# Mutations in a minibinder against an S-protein homolog

The target is an S-protein homolog from Malvoideae.

Target sequence: MLVGNHKFIGFTFLITFRLLSFSIRSSAFLDSIFPTVTVTLINEASHSVYLKCGFDEGGEYKGLQKMEPGDSITWSFVELIFPLRWCYVHIDEETYGAFWAFTVFLQCHDCKWIIRDDGAYHFNHFYDVWKKTRLFFQY

Starting binder sequence: MSKELKFFSKFINELMEEFMEENPDKPLTSEEKEKIKKKFKKMKKKFLKKFPSSNPKKVEKDFSDAFEIIIDGLQEFREQQKKR

In silico complex, binder last:
């Protein structure tokens, strides 16, 4: 995250990014320069739920997956600029929709989510509590 | 649904880029909130034109909910940056 609002600082970061991307040829080298974010989602609901997570323009993570109680999924990505990651969850006939499984607002590199009977919850490090997210695009 | 989410996600990324880089440790002003609200209103119109089979009332709810999430998130993020 950039500190300050000087155009010069932003321009310097862009030039640095271009030089680094030219010399980077493997994911291991990328991991040594930019932080890796890991997102873990666990089904703590009393019954099976269905989960699908999407990434940038790169596509979707495996399509719709059935998760039994206690099942978890974990995926990772390199934190570049402002990554946004979607998940869609179907818990029951009345509780389903999309949510932001990662935004920079979460301020986590090891981001934890739990699915309950009434929705999806993320662990908020700032307040040390589990916070329920809103579900949208309920079609 | 994937096309709708990708379209909306692009909008949200552009919005976050604009407002996360400016004034990162100052409270969100009324002017900034109104600017974001206008952007949401404009994007809602574009969404309905691009996806005309969408239920307008459900789209209205989705955009309203997303607006509240973004405003709350941006305010919390700036508060947390101040404490760093």

All structures and binding outcomes here are computed predictions, and none has been tested by experiment.

1. E76S, in the binder's third helix, is predicted to leave binding essentially unchanged. The glutamate only grazes target N124 and Y127, and the serine only grazes target Q107, against which binder Q80 stops packing. The long acidic side chain appears to contribute little in this setting, and the starting design remains the parent sequence.

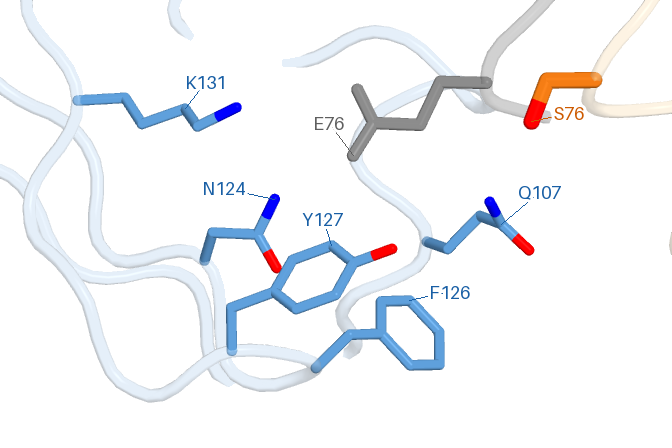
E76S beside target Q107, N124 and Y127, with the old side chain in gray, the new one in orange and target residues in blue. Throughout, dashed lines are the polar contacts of just the one model drawn; the discussion ignores those that don't recur across predictions.

2. With S9I, in the first helix, the design is expected to be a weaker binder. The serine packs against target W86 and hydrogen-bonds to it, whereas the mutant cannot be placed reliably on the target. Isoleucine has no hydroxyl and adds branched bulk, either of which could upset this close approach.

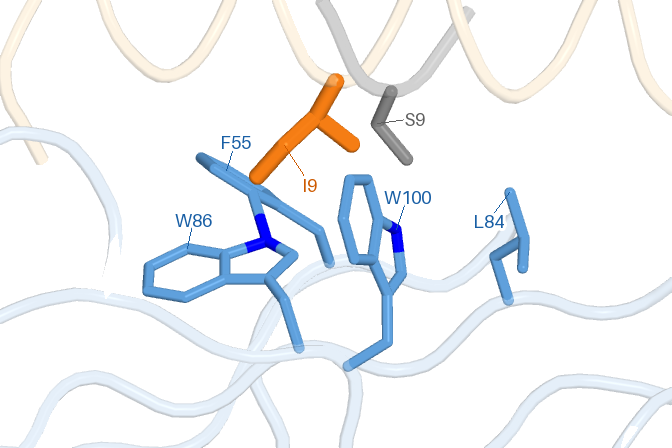
S9I with target F55, L84, W86 and W100.

3. E68F, in the third helix, makes no appreciable difference to predicted binding. A salt bridge to target R134 disappears, the phenylalanine finds no lasting partner, and binder Q80 again stops packing on target Q107. This bridge seems dispensable, perhaps because binder D65 also pairs with the arginine.

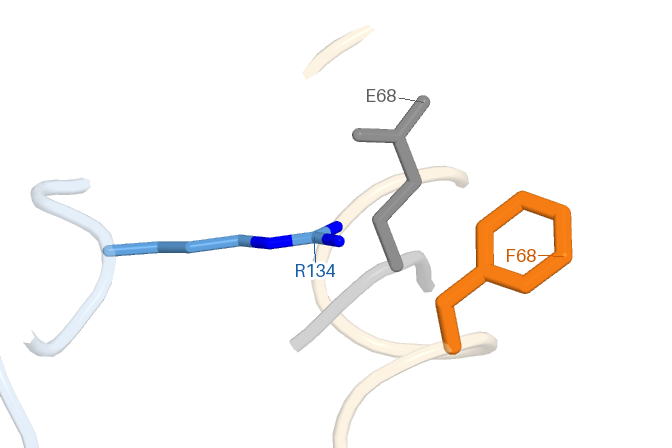
E68F with target R134.

4. D62G+D65L is predicted to diminish binding. In the parent sequence, these third-helix aspartates hold the target's C-terminal loop: D62 packs on target F136 and hydrogen-bonds to Y139 and the backbone of F137, while D65 forms a salt bridge with target R134. The double mutant has no dependable bound arrangement. Losing both carboxylates is a plausible cause, and glycine may also loosen the helix, but the two mutations cannot be judged separately.

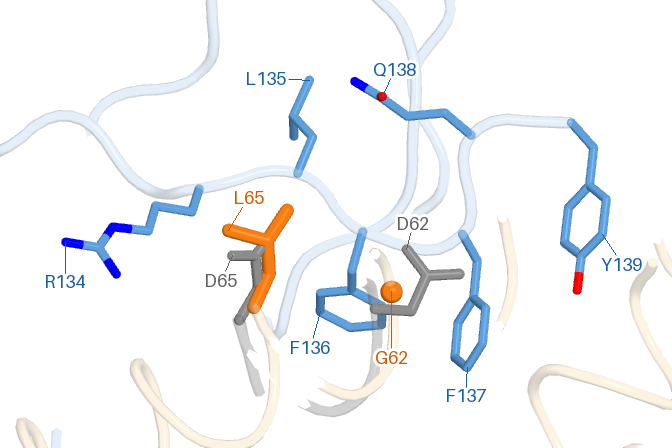
D62G+D65L alongside target R134, F136, F137 and Y139.

5. The M1I variant is expected to bind about as well as the parent sequence. At the binder's N-terminus, isoleucine lies against target F137 and Y139 just as methionine does, and binder A66 picks up a contact with target F136. Either hydrophobic shape evidently suits these rings, and the mutation is not kept.

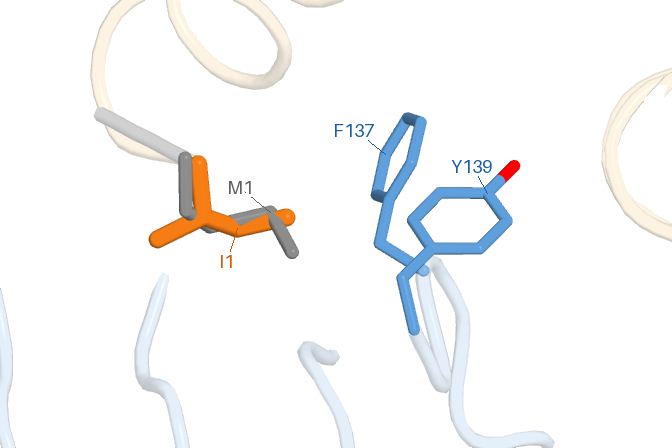
M1I with target F137 and Y139.

6. I70E, in the third helix, yields what is expected to be a weaker binder. The isoleucine makes only glancing contact with target F105, yet the mutant's position on the target becomes uncertain. So little contact does not explain the loss; the charge may be poorly accommodated near the aromatic surface or may disturb the binder's own packing.

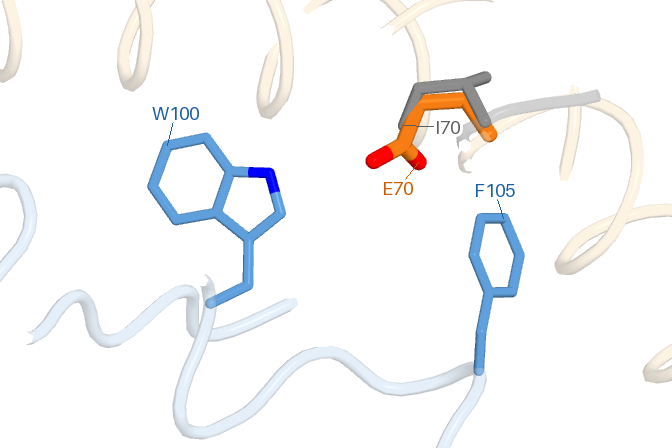
I70E near target W100 and F105.

7. Predicted binding holds level with S2Y, at the start of the first helix. The serine has no persistent partner, while the tyrosine reaches target F55. Binder M1 also gains target Y88, and binder A66 gains target F136. Extra packing at this edge of the interface apparently adds little, so the parent sequence stays.

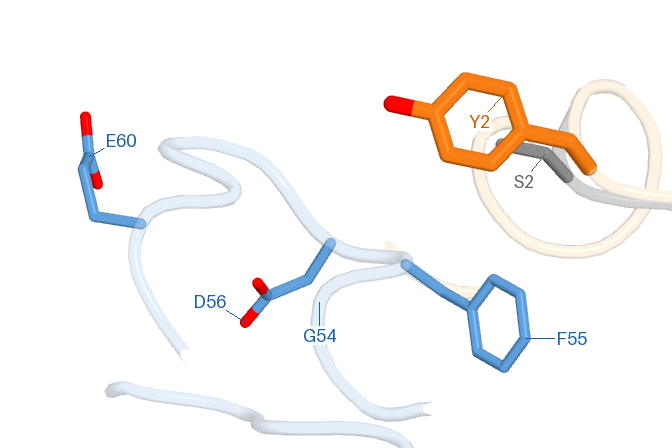
S2Y with target G54, F55, D56 and E60.

8. D62R is predicted to diminish binding. The aspartate's hydrogen bonds to target Y139 and the F137 backbone are at stake again, and the mutant settles into no convincing complex. Arginine is longer, oppositely charged and unable to accept hydrogen bonds through its side chain. Together with step 4, this suggests that the target loop prefers a short acceptor here.

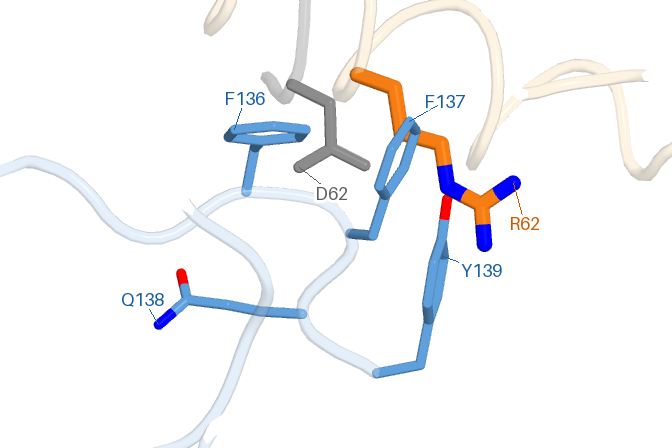
D62R with target F136, F137, Q138 and Y139.

9. M1K+F47L has little net effect on predicted binding. Lysine keeps the N-terminal contact with target Y139 but gives up F137, and leucine in the second helix only brushes target F137, on which the phenylalanine packs. Binder F8 and S9 also lose their contacts with target W86. The contacts do not explain why these losses cost so little, and neither mutation is retained.

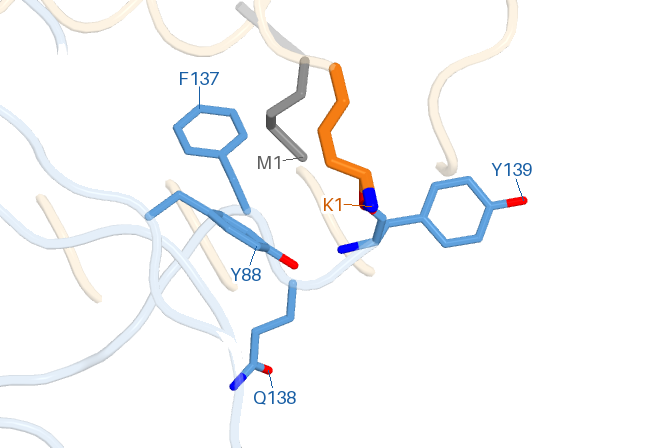
M1K with target Y88, F137, Q138 and Y139.

10. The M1K+R84L design is expected to be a weaker binder. The mutations fall at opposite ends of the binder, where M1 rests on target F137 and Y139 and R84 just reaches target Q107, and the resulting complex is poorly defined. The tolerance of M1K in step 9 casts some suspicion on R84L, but that mutation is not tested alone and the arginine's marginal contact offers no clear explanation.

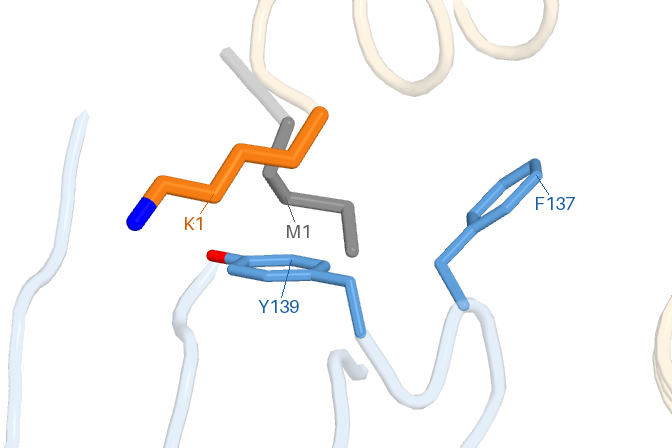
M1K with target F137 and Y139.

11. P24I, in the loop after the binder's first helix, is predicted to be neutral for binding. Neither proline nor isoleucine engages the target consistently, and the only gain is between binder M1 and target Y88. A hydrophobic side chain presumably offers little where it has nothing to pack against, and the parent sequence stands.

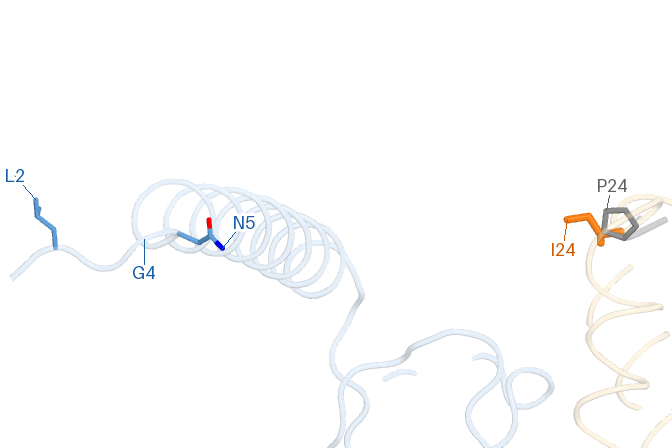
P24I with target L2, G4 and N5.

12. Combining F47W+E76M is predicted to diminish binding. Binder F47 originally packs on target F137, while E76 skims target N124 and Y127; with both replaced, no trustworthy placement emerges. Tryptophan may be too large for its site, or methionine ill-suited to a partly polar patch, and this step does not distinguish the two.

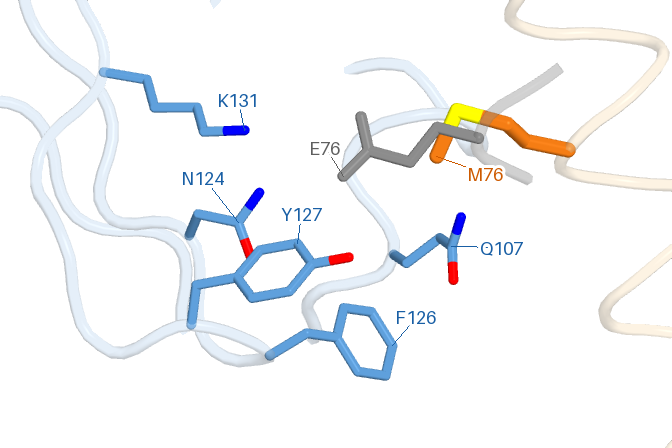
E76M with target Q107, N124, F126, Y127 and K131.

13. F77Y, in the third helix, is expected to bind much like the parent sequence. The phenylalanine packs against target F105 and Q107, whereas the tyrosine keeps only Q107. The ring seems to tolerate a hydroxyl, but that group forms no new hydrogen bond, and the mutation is set aside.

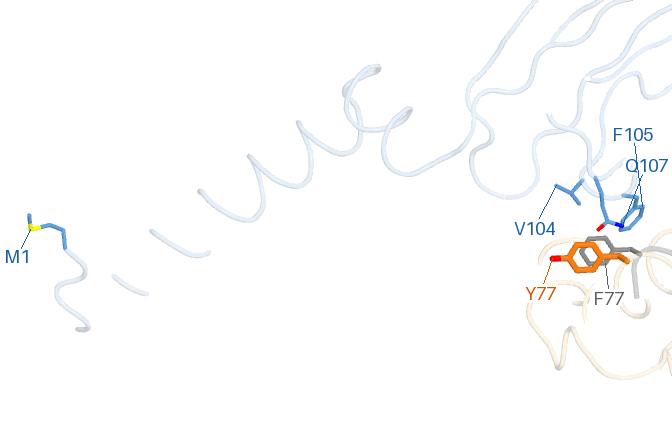
F77Y with target V104, F105 and Q107.

14. Q80M, near the end of the same helix, leaves predicted binding about where it was. Methionine preserves packing on target F126 but loses the glutamine's hydrogen bond and packing with target Q107, while binder A66 gains target F136. That peripheral hydrogen bond therefore looks inessential. The starting design is still the parent sequence.

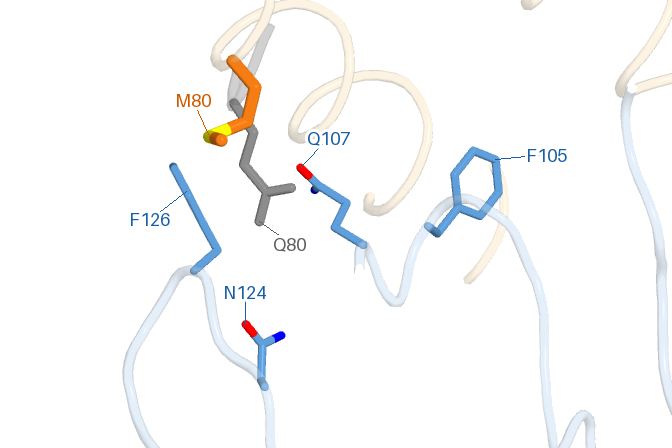
Q80M with target F105, Q107, N124 and F126.

15. F8Y, in the first helix, is expected to produce a weaker binder. The phenylalanine packs against target W86 and F137, and the tyrosine variant has no well-defined binding mode. The same substitution is tolerated at position 77, but among these aromatic rings the hydroxyl may lack room or a polar partner.

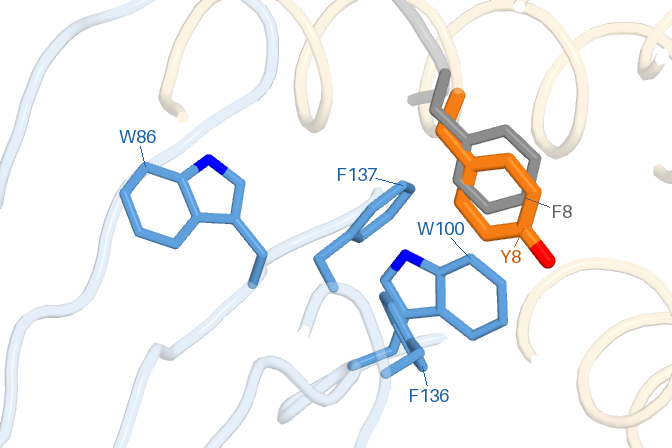
F8Y among target W86, W100, F136 and F137.

16. G73Q, in the third helix, is predicted to boost binding. Glycine hardly reaches target F105, whereas glutamine packs on target F105 and L106 and hydrogen-bonds to T103. Elsewhere, binder A66 meets target W100, E76 forms a salt bridge with target K131, and E79 hydrogen-bonds to target Y127, although binder F8 and S9 lose hold of target W86. Glutamine probably fills a vacant space while satisfying a polar group, and it also favors a helix more than glycine does. This variant becomes the parent sequence.

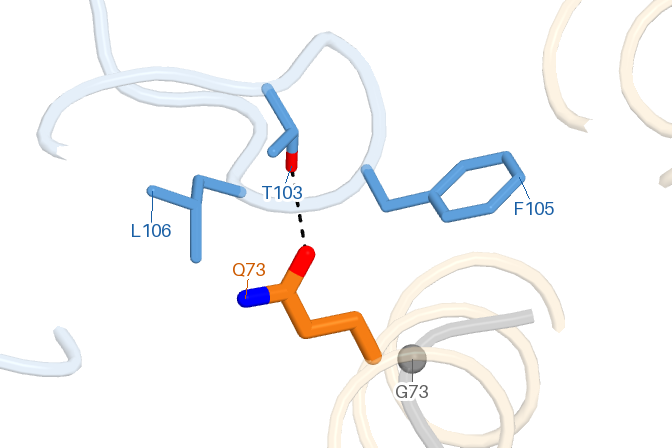
G73Q with target T103, F105 and L106.

17. Introduced alone into the new parent sequence, F47L is predicted to diminish binding. The phenylalanine's packing on target F137 is lost, and the smaller leucine makes no sustained contact in its place. Ring-to-ring packing may matter here, although the neutral result in step 9, with M1K present and G73Q absent, suggests that its value depends on context. F47 is kept.

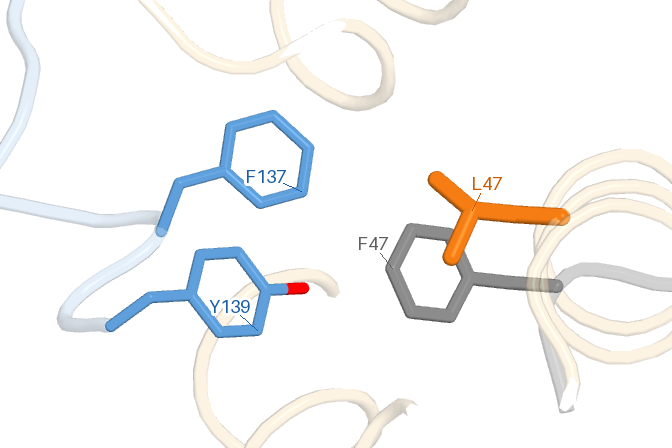
F47L with target F137 and Y139.

18. With I69E, in the third helix, the design is expected to be a much stronger binder. Isoleucine simply packs on target W100 and R134. Glutamate packs on target W100, T133 and F136, hydrogen-bonds to T133 and the R134 backbone, and forms a salt bridge with R134. Binder D65 shifts from target R134 to F136, binder F8 trades target W100 for W86, and S9 regains its hydrogen bond to W86. The likely advantage is that the glutamate's methylenes preserve nonpolar contact while its carboxylate meets several polar partners. I69E joins G73Q in the parent sequence.

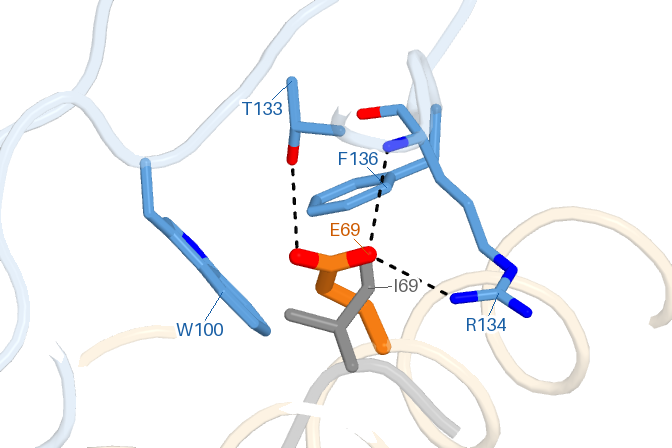
I69E with target W100, T133, R134 and F136.

19. L5I+E76D is predicted to boost binding further. In the first helix, isoleucine retains the leucine's contact with target W86 but not F137. In the third, aspartate keeps the salt bridge to target K131 but drops a hydrogen bond to N124. Binder M1 moves from target W86 to Y139, and binder F8 adds target W100. These conservative changes may let the helices sit better, but the contacts do not clearly account for the gain, and neither mutation can be credited alone. Both are kept.

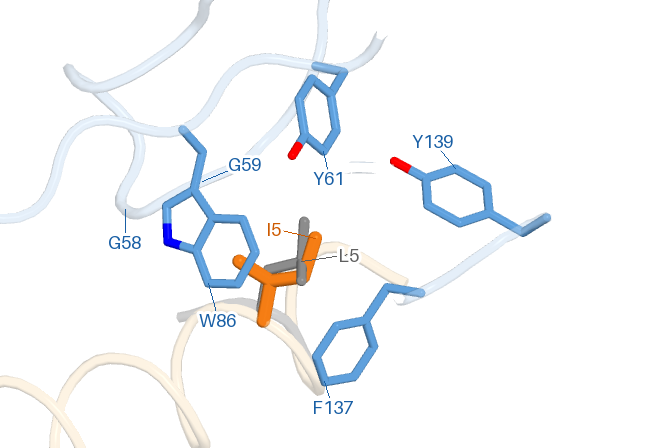
L5I with target Y61, W86, F137 and Y139.

The best design overall carries L5I+I69E+G73Q+E76D. It is expected to be a much stronger binder than the starting design, and its interface is modelled with confidence.

Final binder sequence: MSKEIKFFSKFINELMEEFMEENPDKPLTSEEKEKIKKKFKKMKKKFLKKFPSSNPKKVEKDFSDAFEEIIDQLQDFREQQKKR

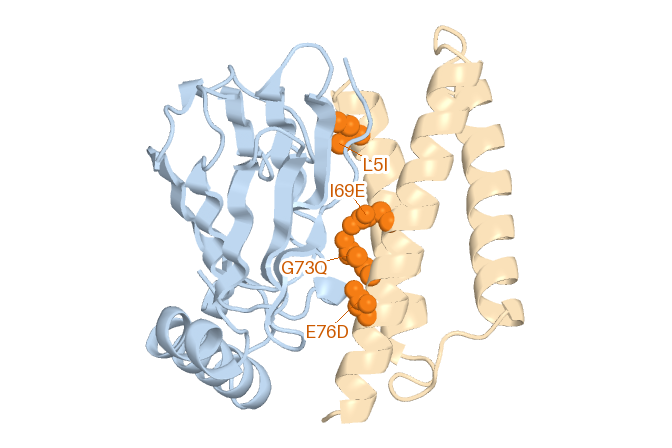
The whole final complex, with the target in pale blue, the binder in pale orange and the side chains that differ from the start as orange spheres.

The predictions favor a binder that covers the target's aromatic surface with hydrophobic side chains and places polar groups where they have specific partners. In the first helix, this means phenylalanine at position 8 against target W86, W100 and F137, a small hydrogen-bonding serine at 9, and an aliphatic residue at 5 beside target W86. Binder I12, M16 and M20 extend the packing across target L84, V104 and F105, although they are never varied here.

In the third helix, the clearest predicted gains come from glutamate at 69, facing target T133 and R134, and glutamine at 73, facing target T103, F105 and L106. Aspartate is favored at 62 for the backbone of target F137, and an acidic residue at 76 pairs with target K131 once Q73 is present.

The predictions argue against a hydroxyl on the ring at 8, a branched hydrophobic residue at 9, arginine at 62 and glutamate at 70, and against shrinking F47 in the presence of Q73. The single substitutions tried at binder positions 1, 2, 24, 68, 77 and 80 are tolerated but bring no predicted benefit.